# Fitting an antibody to a helical patch of formate dehydrogenase

How does an antibody cover a surface where greasy and polar groups lie side by side? This site on formate dehydrogenase from Actinomycetota mixes methionines and aromatic rings with serines, charged side chains and exposed backbone. Burying nonpolar surface generally helps binding, but a polar group that loses its water needs a new partner.

Target: MITERLVAMANQIALGVPDRRHVSEQVAVHLRSFWAPSMIDELAAYAPAHEGELQPEVLAALAVLRPQEVSHG

Starting antibody Fv: VH: QVQLVQSGAEVKKPGASVKVSCKASGYTDTNLYANWMRQAPGQGLEWMGWIVEFGNTETYADKFQGRVTFTLDTSISTAYMELSRLRSDDTAVYYCARPLDRTGDTVALAIWGQGTLVTVSS VL: DVVMTQSPLSLPVTLGQPASISCRSSQSLLDKDGDNYLHWYLQKPGQSPQLLIYEASNRFSGVPDRFSGSGSGTDFTLKISRVEAEDVGVYYCMQNYDIPFTFGQGTKLEIK

Backbone model:
């Protein structure tokens, strides 16, 4: 439930960025500026198994905000 | 000289709605956003949620979901909070607040409105 | 929800003496970049809350240097080195690490 709302909000943010050349950067700035760390963490944990539900620019922003750690080494 | 100026006190009956305004003044900032809190008489502070102009997104605390609506009117730099189906335990001072608009300074709520007393009584 | 627990809830202090207020959170407020999402506010009688300390230990602009904050993770402290008459009011810790954002119960500081 809460995760579904985070996905919708992040996609809406990405779609609303006026400068289409810098969407992923503007999404990252927005999330860093306004989202609680736990919201970013939850979306970043959700995204790898559900990439088709997120705008490409949201995925790119999450990679910047929460760089993947090497999970197996 | 950055200020958030809220609308005046209101008295309401149970079952009514109230709409509180929060006008940003002294700003050169182009982004409008607000967090909303309330404080019942003699009690602590309670966060109700936030609204952000960029992406036009809002988040409500679960306790208020379905009864509260946040809106923005960017033409007059004003945020609104509307609470419906009022009950006596909604009597409180309602605050808008926001962080400073500088990347890297703080995400803490640095700027607060003066508060709006809403009294719900039969 | 993150529970914020303040101690003490009532703090009578002799003018010019130090004061210390504790805040404990039910989960860590330390993010992956090493920042604590814990802030301190003072609400003077009849006024809105005002920010004193942000991110556990940083004094906000215009706040006297007699106020200091310390701690990390789940345990935080606000200290006033010498209490002045203008320090009277209710002190709140607040977290914005997780929604809903939550406040401690408040500590009422009074001059005895």
């Amino acid at each position: 439930m809460i995760t579904e709302r985070l996905v919708a909000m992040a996609n809406q943010i990405a779609l609303g960025v006026p400068d289409r050349r810098h969407v992923s950067e503007q999404v990252a700035v927005h999330l860093r500026s306004f989202w609680a760390p736990s919201m970013i963490d939850e979306l970043a944990a959700y995204a790898p198994a559900h990439e088709g539900e997120l705008q490409p620019e949201v995925l790119a922003a999450l990679a910047v905000l929460r760089p993947q750690e090497v999970s197996h080494g | 000289q950055v200020q958030l100026v809220q609308s005046g006190a209101e008295v309401k009956k149970p079952g009514a709605s109230v709409k509180v305004s929060c006008k940003a003044s002294g700003y050169t900032d182009t982004n409008l956003y607000a967090n909303w809190m309330r404080q019942a008489p003699g009690q602590g502070l309670e966060w109700m949620g936030w609204i952000v102009e960029f992406g036009n997104t809002e988040t409500y605390a679960d306790k208020f979901q379905g009864r509260v609506t946040f809106t923005l009117d960017t033409s007059i730099s004003t945020a609104y909070m509307e609470l419906s189906r009022l009950r006596s335990d909604d009597t409180a001072v309602y605050y808008c607040a926001r962080p400073l608009d500088r990347t890297g300074d703080t995400v803490a709520l640095a700027i607060w409105g003066q508060g709006t007393l809403v009294t719900v009584s039969s | 929800d993150v529970v914020m627990t303040q101690s003490p809830l009532s703090l009578p202090v002799t003018l010019g003496q130090p004061a210390s207020i504790s805040c404990r959170s039910s989960q860590s407020l330390l993010d992956k970049d090493g920042d604590n999402y814990l802030h301190w506010y003072l609400q003077k009688p009849g006024q809105s809350p005002q920010l004193l300390i942000y991110e556990a230990s940083n004094r906000f602009s215009g706040v006297p240097d007699r106020f200091s904050g310390s701690g990390s993770g789940t345990d935080f402290t606000l200290k006033i080195s010498r209490v002045e008459a203008e320090d009277v009011g209710v002190y709140y810790c607040m977290q914005n690490y997780d929604i809903p954002f939550t406040f401690g119960q408040g500590t009422k500081l009074e001059i005895k």

All structures and outcomes here are computed, and none has been measured. Antibody residues are marked HC (heavy chain) or LC (light chain), unmarked residues belong to the target, and numbering is sequential along each chain. Each mutant is made from the reference, the best design so far, and compared with it.

## CDR-L3 and the neighboring heavy-chain loops

What does LC I99M do in CDR-L3?

Result: Predicted affinity falls steeply, and the edit is dropped. LC I99 rests against M39, whereas the mutant cannot be placed reliably on the target. A branched, less flexible side chain may fit better here, though there are no new contacts to confirm this.

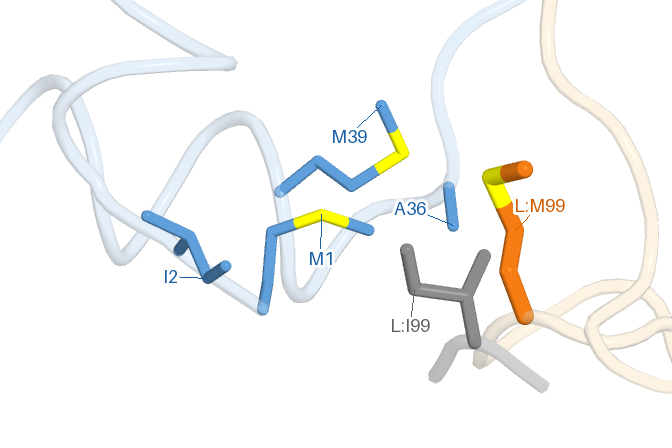
LC I99M is shown near M1, I2, A36 and M39, with the old side chain gray, the new one orange and target residues blue. Throughout, dashed lines are the polar contacts of just the one model drawn; the discussion ignores those that don't recur across predictions.

How does HC E58I/LC Y97L, spanning CDR-H2 and CDR-L3, fare?

Result: The pair is strongly disfavored by the calculation and is set aside. HC E58 only grazes M9, but LC Y97 lies against P37 and S38 and hydrogen-bonds to S38 through its backbone. The mutant has no dependable pose. Losing the tyrosine is a plausible cause, but the two edits cannot be separated.

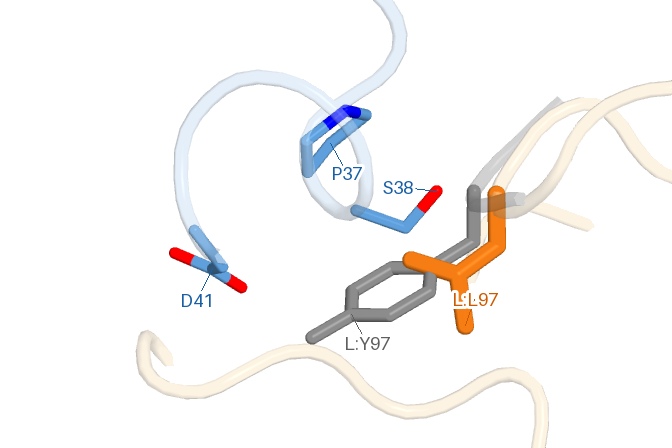
LC Y97L is shown with P37, S38 and D41.

What follows from HC T103G in CDR-H3?

Result: Predicted affinity is about the same, so the reference stands. Neither residue keeps a steady contact with the target, which suggests that this side chain contributes little.

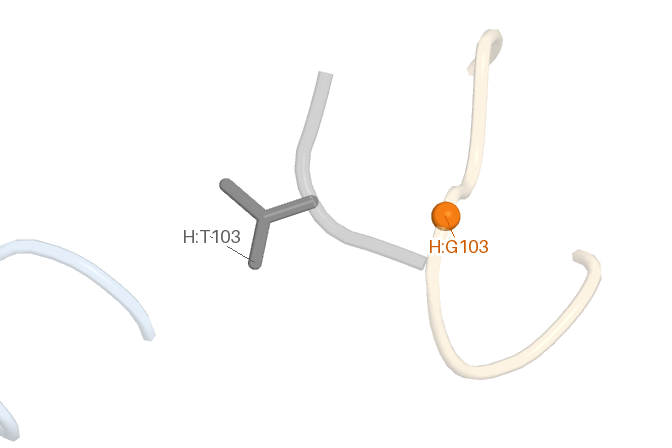
HC T103G is shown with the old binder laid onto the new pose and no target residue close enough to draw.

How does HC E58F affect CDR-H2?

Result: This mutant is expected to be a stronger binder and becomes the reference. The glutamate brushed M9, and the ring only brushes R5 and M9. Elsewhere, HC V107 gains contact with S33 while HC W50 loses M9. These light contacts do not clearly explain the gain.

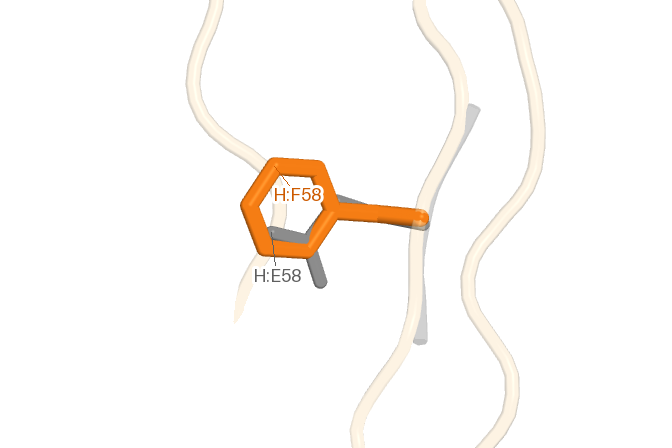
HC E58F is shown, with no target residue near enough to draw.

## Around F34, A36 and P37

What happens when LC Y37F removes a hydroxyl from CDR-L1?

Result: The edit is computed to be neutral and is not kept. Either ring sits against P37, so the hydroxyl appears dispensable.

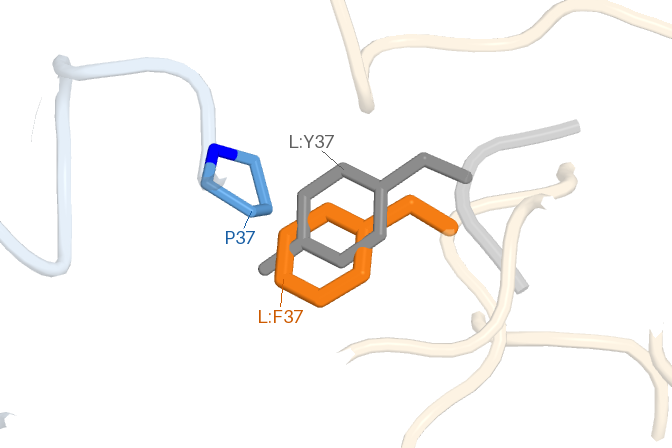
LC Y37F is shown beside P37.

What is the effect of enlarging a CDR-H2 side chain with HC V52W?

Result: Predicted affinity falls, and valine stays. Tryptophan retains the contacts with H30 and F34 and adds I13. HC P99 also reaches F34, but LC F101 loses A36. The bulky indole may shift the fit at the expense of the light chain.

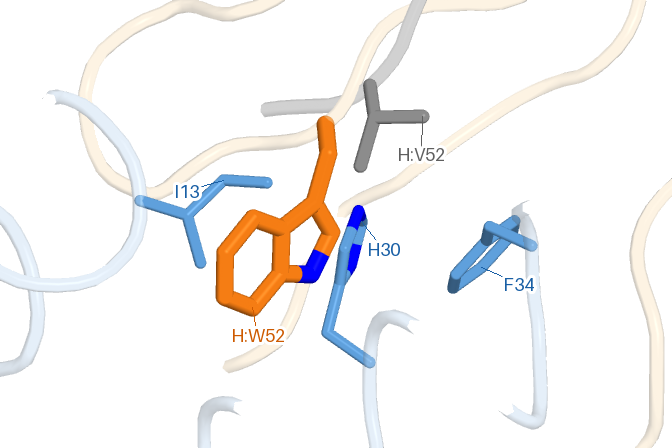
HC V52W is shown among I13, H30 and F34.

What happens when LC F101Y adds a hydroxyl to CDR-L3?

Result: Predicted affinity rises sharply, and the edit joins the reference. Both rings contact A36, and no hydrogen bond from the new hydroxyl to the target appears. The backbone of HC G55 does gain one to Q12. A subtle reseating of the antibody is possible, but the local contacts leave the size of the gain unexplained.

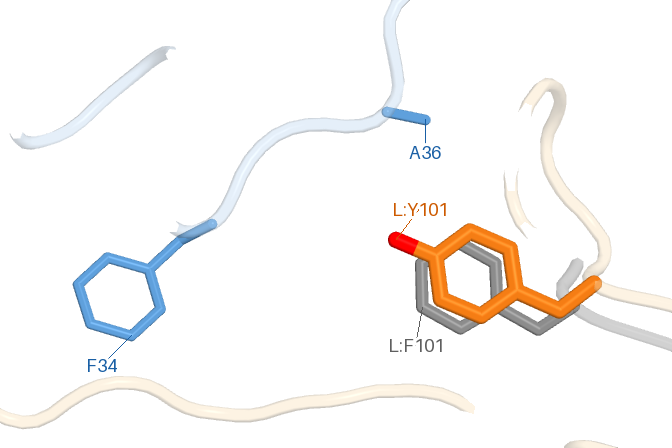
LC F101Y is shown with F34 and A36.

## The heavy-chain loops and the light-chain rim

How does HC T57N/R102F, spanning CDR-H2 and CDR-H3, fare?

Result: The pair is computed to be favorable, and both edits are carried forward. HC N57 keeps threonine's contacts with M9 and I13 and adds hydrogen bonds to H30, W35 and the M9 backbone. An amide both donates and accepts, which seems to suit these partners.

HC R102 scarcely reached S33, whereas HC F102 lies against F34 and bonds to S33 through its backbone. The HC G104 backbone also bonds to S33, HC W50 gains F34, and HC G55 loses its bond to Q12. Neither edit can take sole credit.

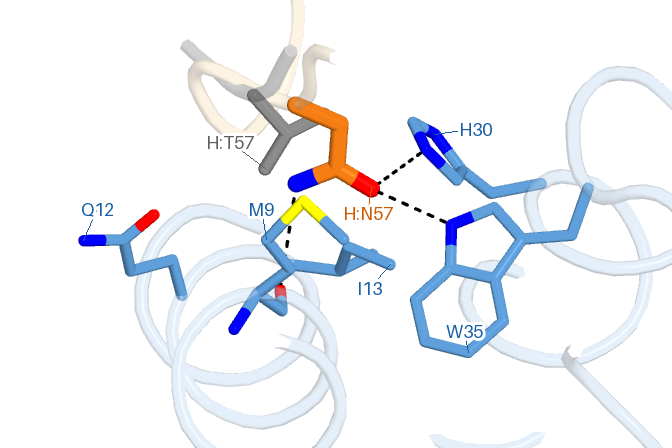
HC T57N is shown with M9, Q12, I13, H30 and W35.

What does HC N57P/LC K32L do across CDR-H2 and CDR-L1?

Result: The mutant is expected to be a much weaker binder and is dropped. Proline gives up the amide's hydrogen bonds, instead touching L6, M9, W35 and M39, with a backbone bond to R5. LC K32 lay along L65 and R66 and bonded to the L65 backbone, while leucine meets D41 and E69, with a backbone bond to D41.

The whole pose shifts. Despite some new contacts elsewhere, HC W50 loses M39, HC V52 loses H30 and HC F54 loses I13. CDR-H2 seems to be unseated, though either edit could be responsible.

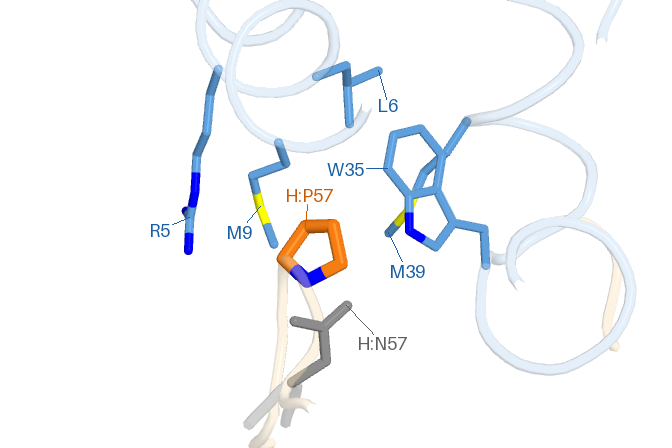
HC N57P is shown with R5, L6, M9, W35 and M39, the old binder laid onto the new pose.

What follows from HC Y33N in CDR-H1?

Result: The calculation has no real preference, so tyrosine remains. Asparagine still touches F34, while HC V107 gains S33 and HC W50 loses F34. An aromatic ring seems optional here.

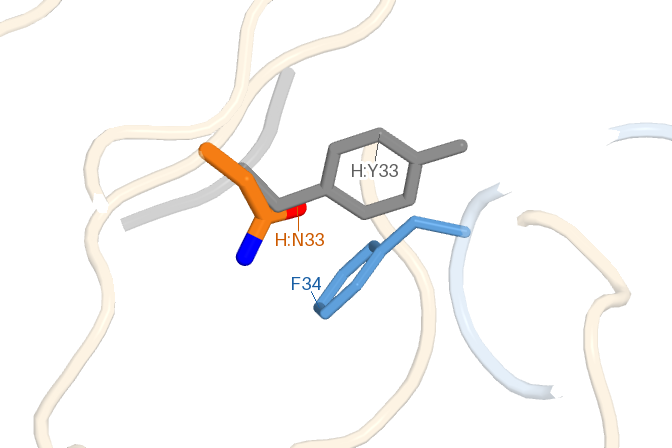
HC Y33N is shown beside F34.

How does HC N57F/LC D98N, in CDR-H2 and CDR-L3, compare?

Result: The pair is computed to be highly unfavorable and is not kept. In the reference, HC N57 bonds to M9, H30 and W35, and LC D98 touches and bonds to S38. No trustworthy pose emerges for the mutant. A phenyl ring cannot replace the amide's hydrogen bonds, but losing the light-chain charge may also matter.

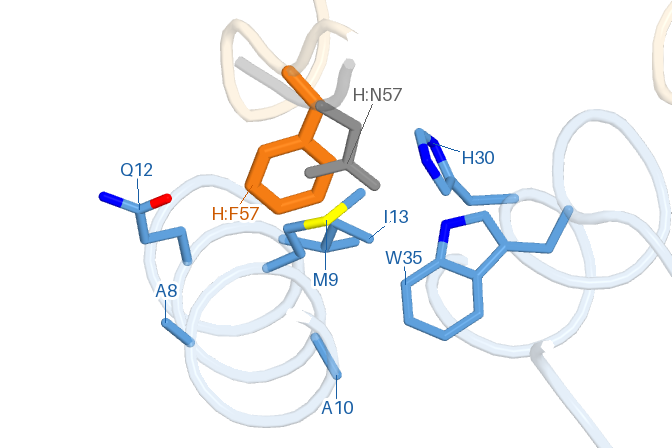
HC N57F is shown with nearby residues including M9, I13, H30 and W35.

## Along the stretch from H30 to P37

What does HC V107L do in CDR-H3?

Result: Predicted affinity hardly moves, and the reference stands. Valine skims R32 and S33, while the longer leucine settles against F34. HC G104 loses its backbone bond to S33, perhaps offsetting the added packing.

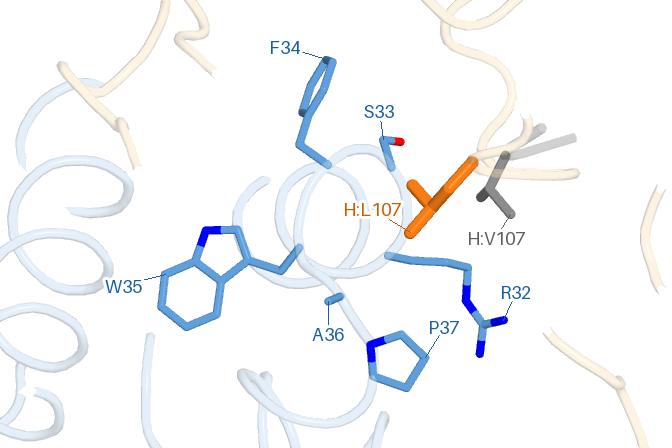
HC V107L is shown with the target segment from R32 to P37.

What is the effect of LC D33Y in CDR-L1?

Result: The edit is computed to be roughly neutral and is left out. Aspartate only just reaches R32, whereas tyrosine lies against it and hydrogen-bonds to both R32 and the L65 backbone. HC G104 again loses its bond to S33. That loss, or the cost of displacing water, may cancel the benefit.

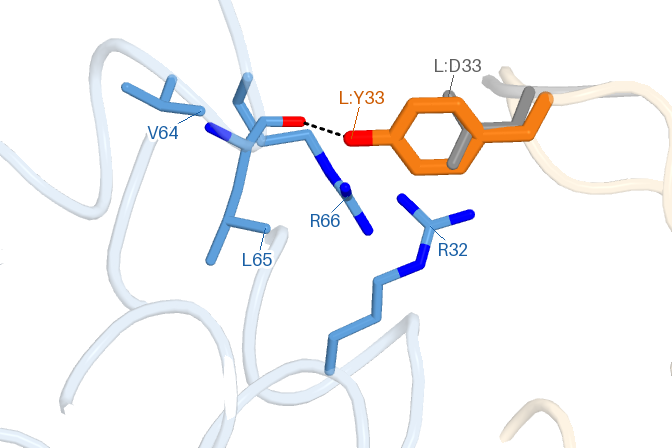
LC D33Y is shown with R32, V64, L65 and R66.

How does LC D31S fare in the same loop?

Result: The mutant is expected to bind about equally well, so aspartate stays. Serine turns a glancing contact with P37 into closer packing, apparently to little effect.

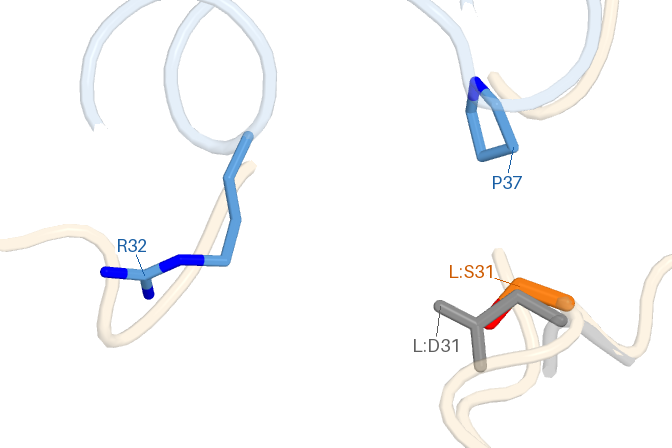
LC D31S is shown with R32 and P37.

What follows from HC N57V in CDR-H2?

Result: It is disfavored by the calculation, and asparagine is retained. Valine preserves packing with M9 and I13 but loses the hydrogen bonds to M9, H30 and W35. HC W50 trades F34 for M9, HC F54 trades G16 for Q26 and a backbone bond to H30, and HC G104 releases S33. This single edit suggests that packing alone does not replace the amide.

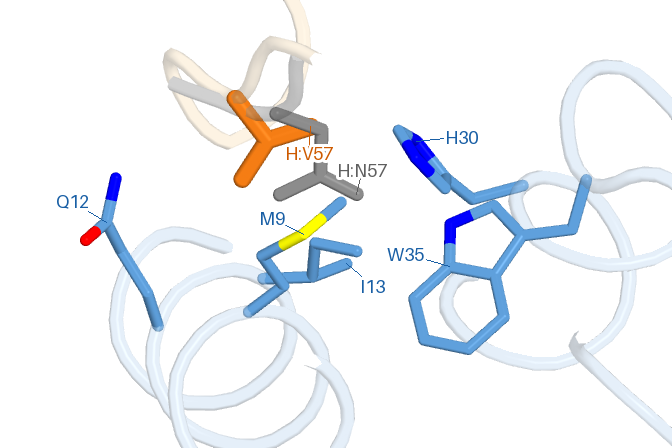
HC N57V is shown with M9, Q12, I13, H30 and W35.

## The whole interface

The best design combines HC T57N/E58F/R102F with LC F101Y and is expected to be a far stronger binder than the start.

Its sequence: VH: QVQLVQSGAEVKKPGASVKVSCKASGYTDTNLYANWMRQAPGQGLEWMGWIVEFGNNFTYADKFQGRVTFTLDTSISTAYMELSRLRSDDTAVYYCARPLDFTGDTVALAIWGQGTLVTVSS VL: DVVMTQSPLSLPVTLGQPASISCRSSQSLLDKDGDNYLHWYLQKPGQSPQLLIYEASNRFSGVPDRFSGSGSGTDFTLKISRVEAEDVGVYYCMQNYDIPYTFGQGTKLEIK

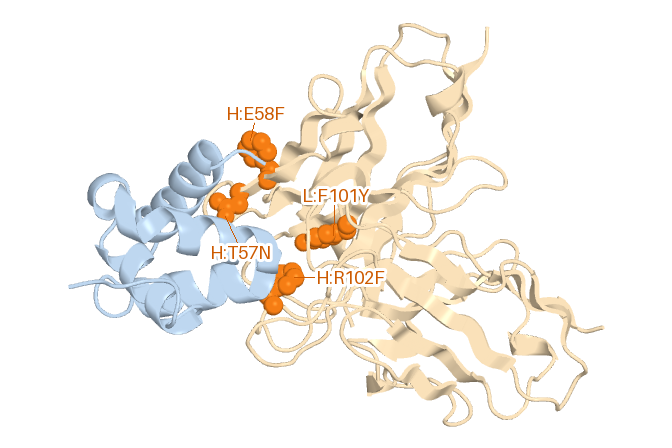
The final complex is shown with the target pale blue, the binder pale orange and side chains that differ from the start as orange spheres.

The predictions favor a nonpolar heavy-chain surface with a well-placed polar side chain. HC W50, HC V52 and HC F102 gather around F34, while HC F54 covers I13, G16, V17 and H30. Beside them, HC N57 offers its amide to H30, W35 and the M9 backbone. Compact valine is preferred to tryptophan at HC 52, and phenylalanine to glutamate at HC 58, next to R5.

On the light chain, they favor tyrosine at LC 101 over A36 and isoleucine at LC 99 against M1 and M39. LC Y97 and LC D98 hold S38, and LC K32 holds L65, although these were changed only in paired edits. The substitutions tried at HC 33, HC 103, HC 107, LC 31, LC 33 and LC 37 make little computed difference, even when they add contacts.

The predictions argue against extra bulk at HC 52, methionine at LC 99, and a nonpolar side chain in place of the amide at HC 57.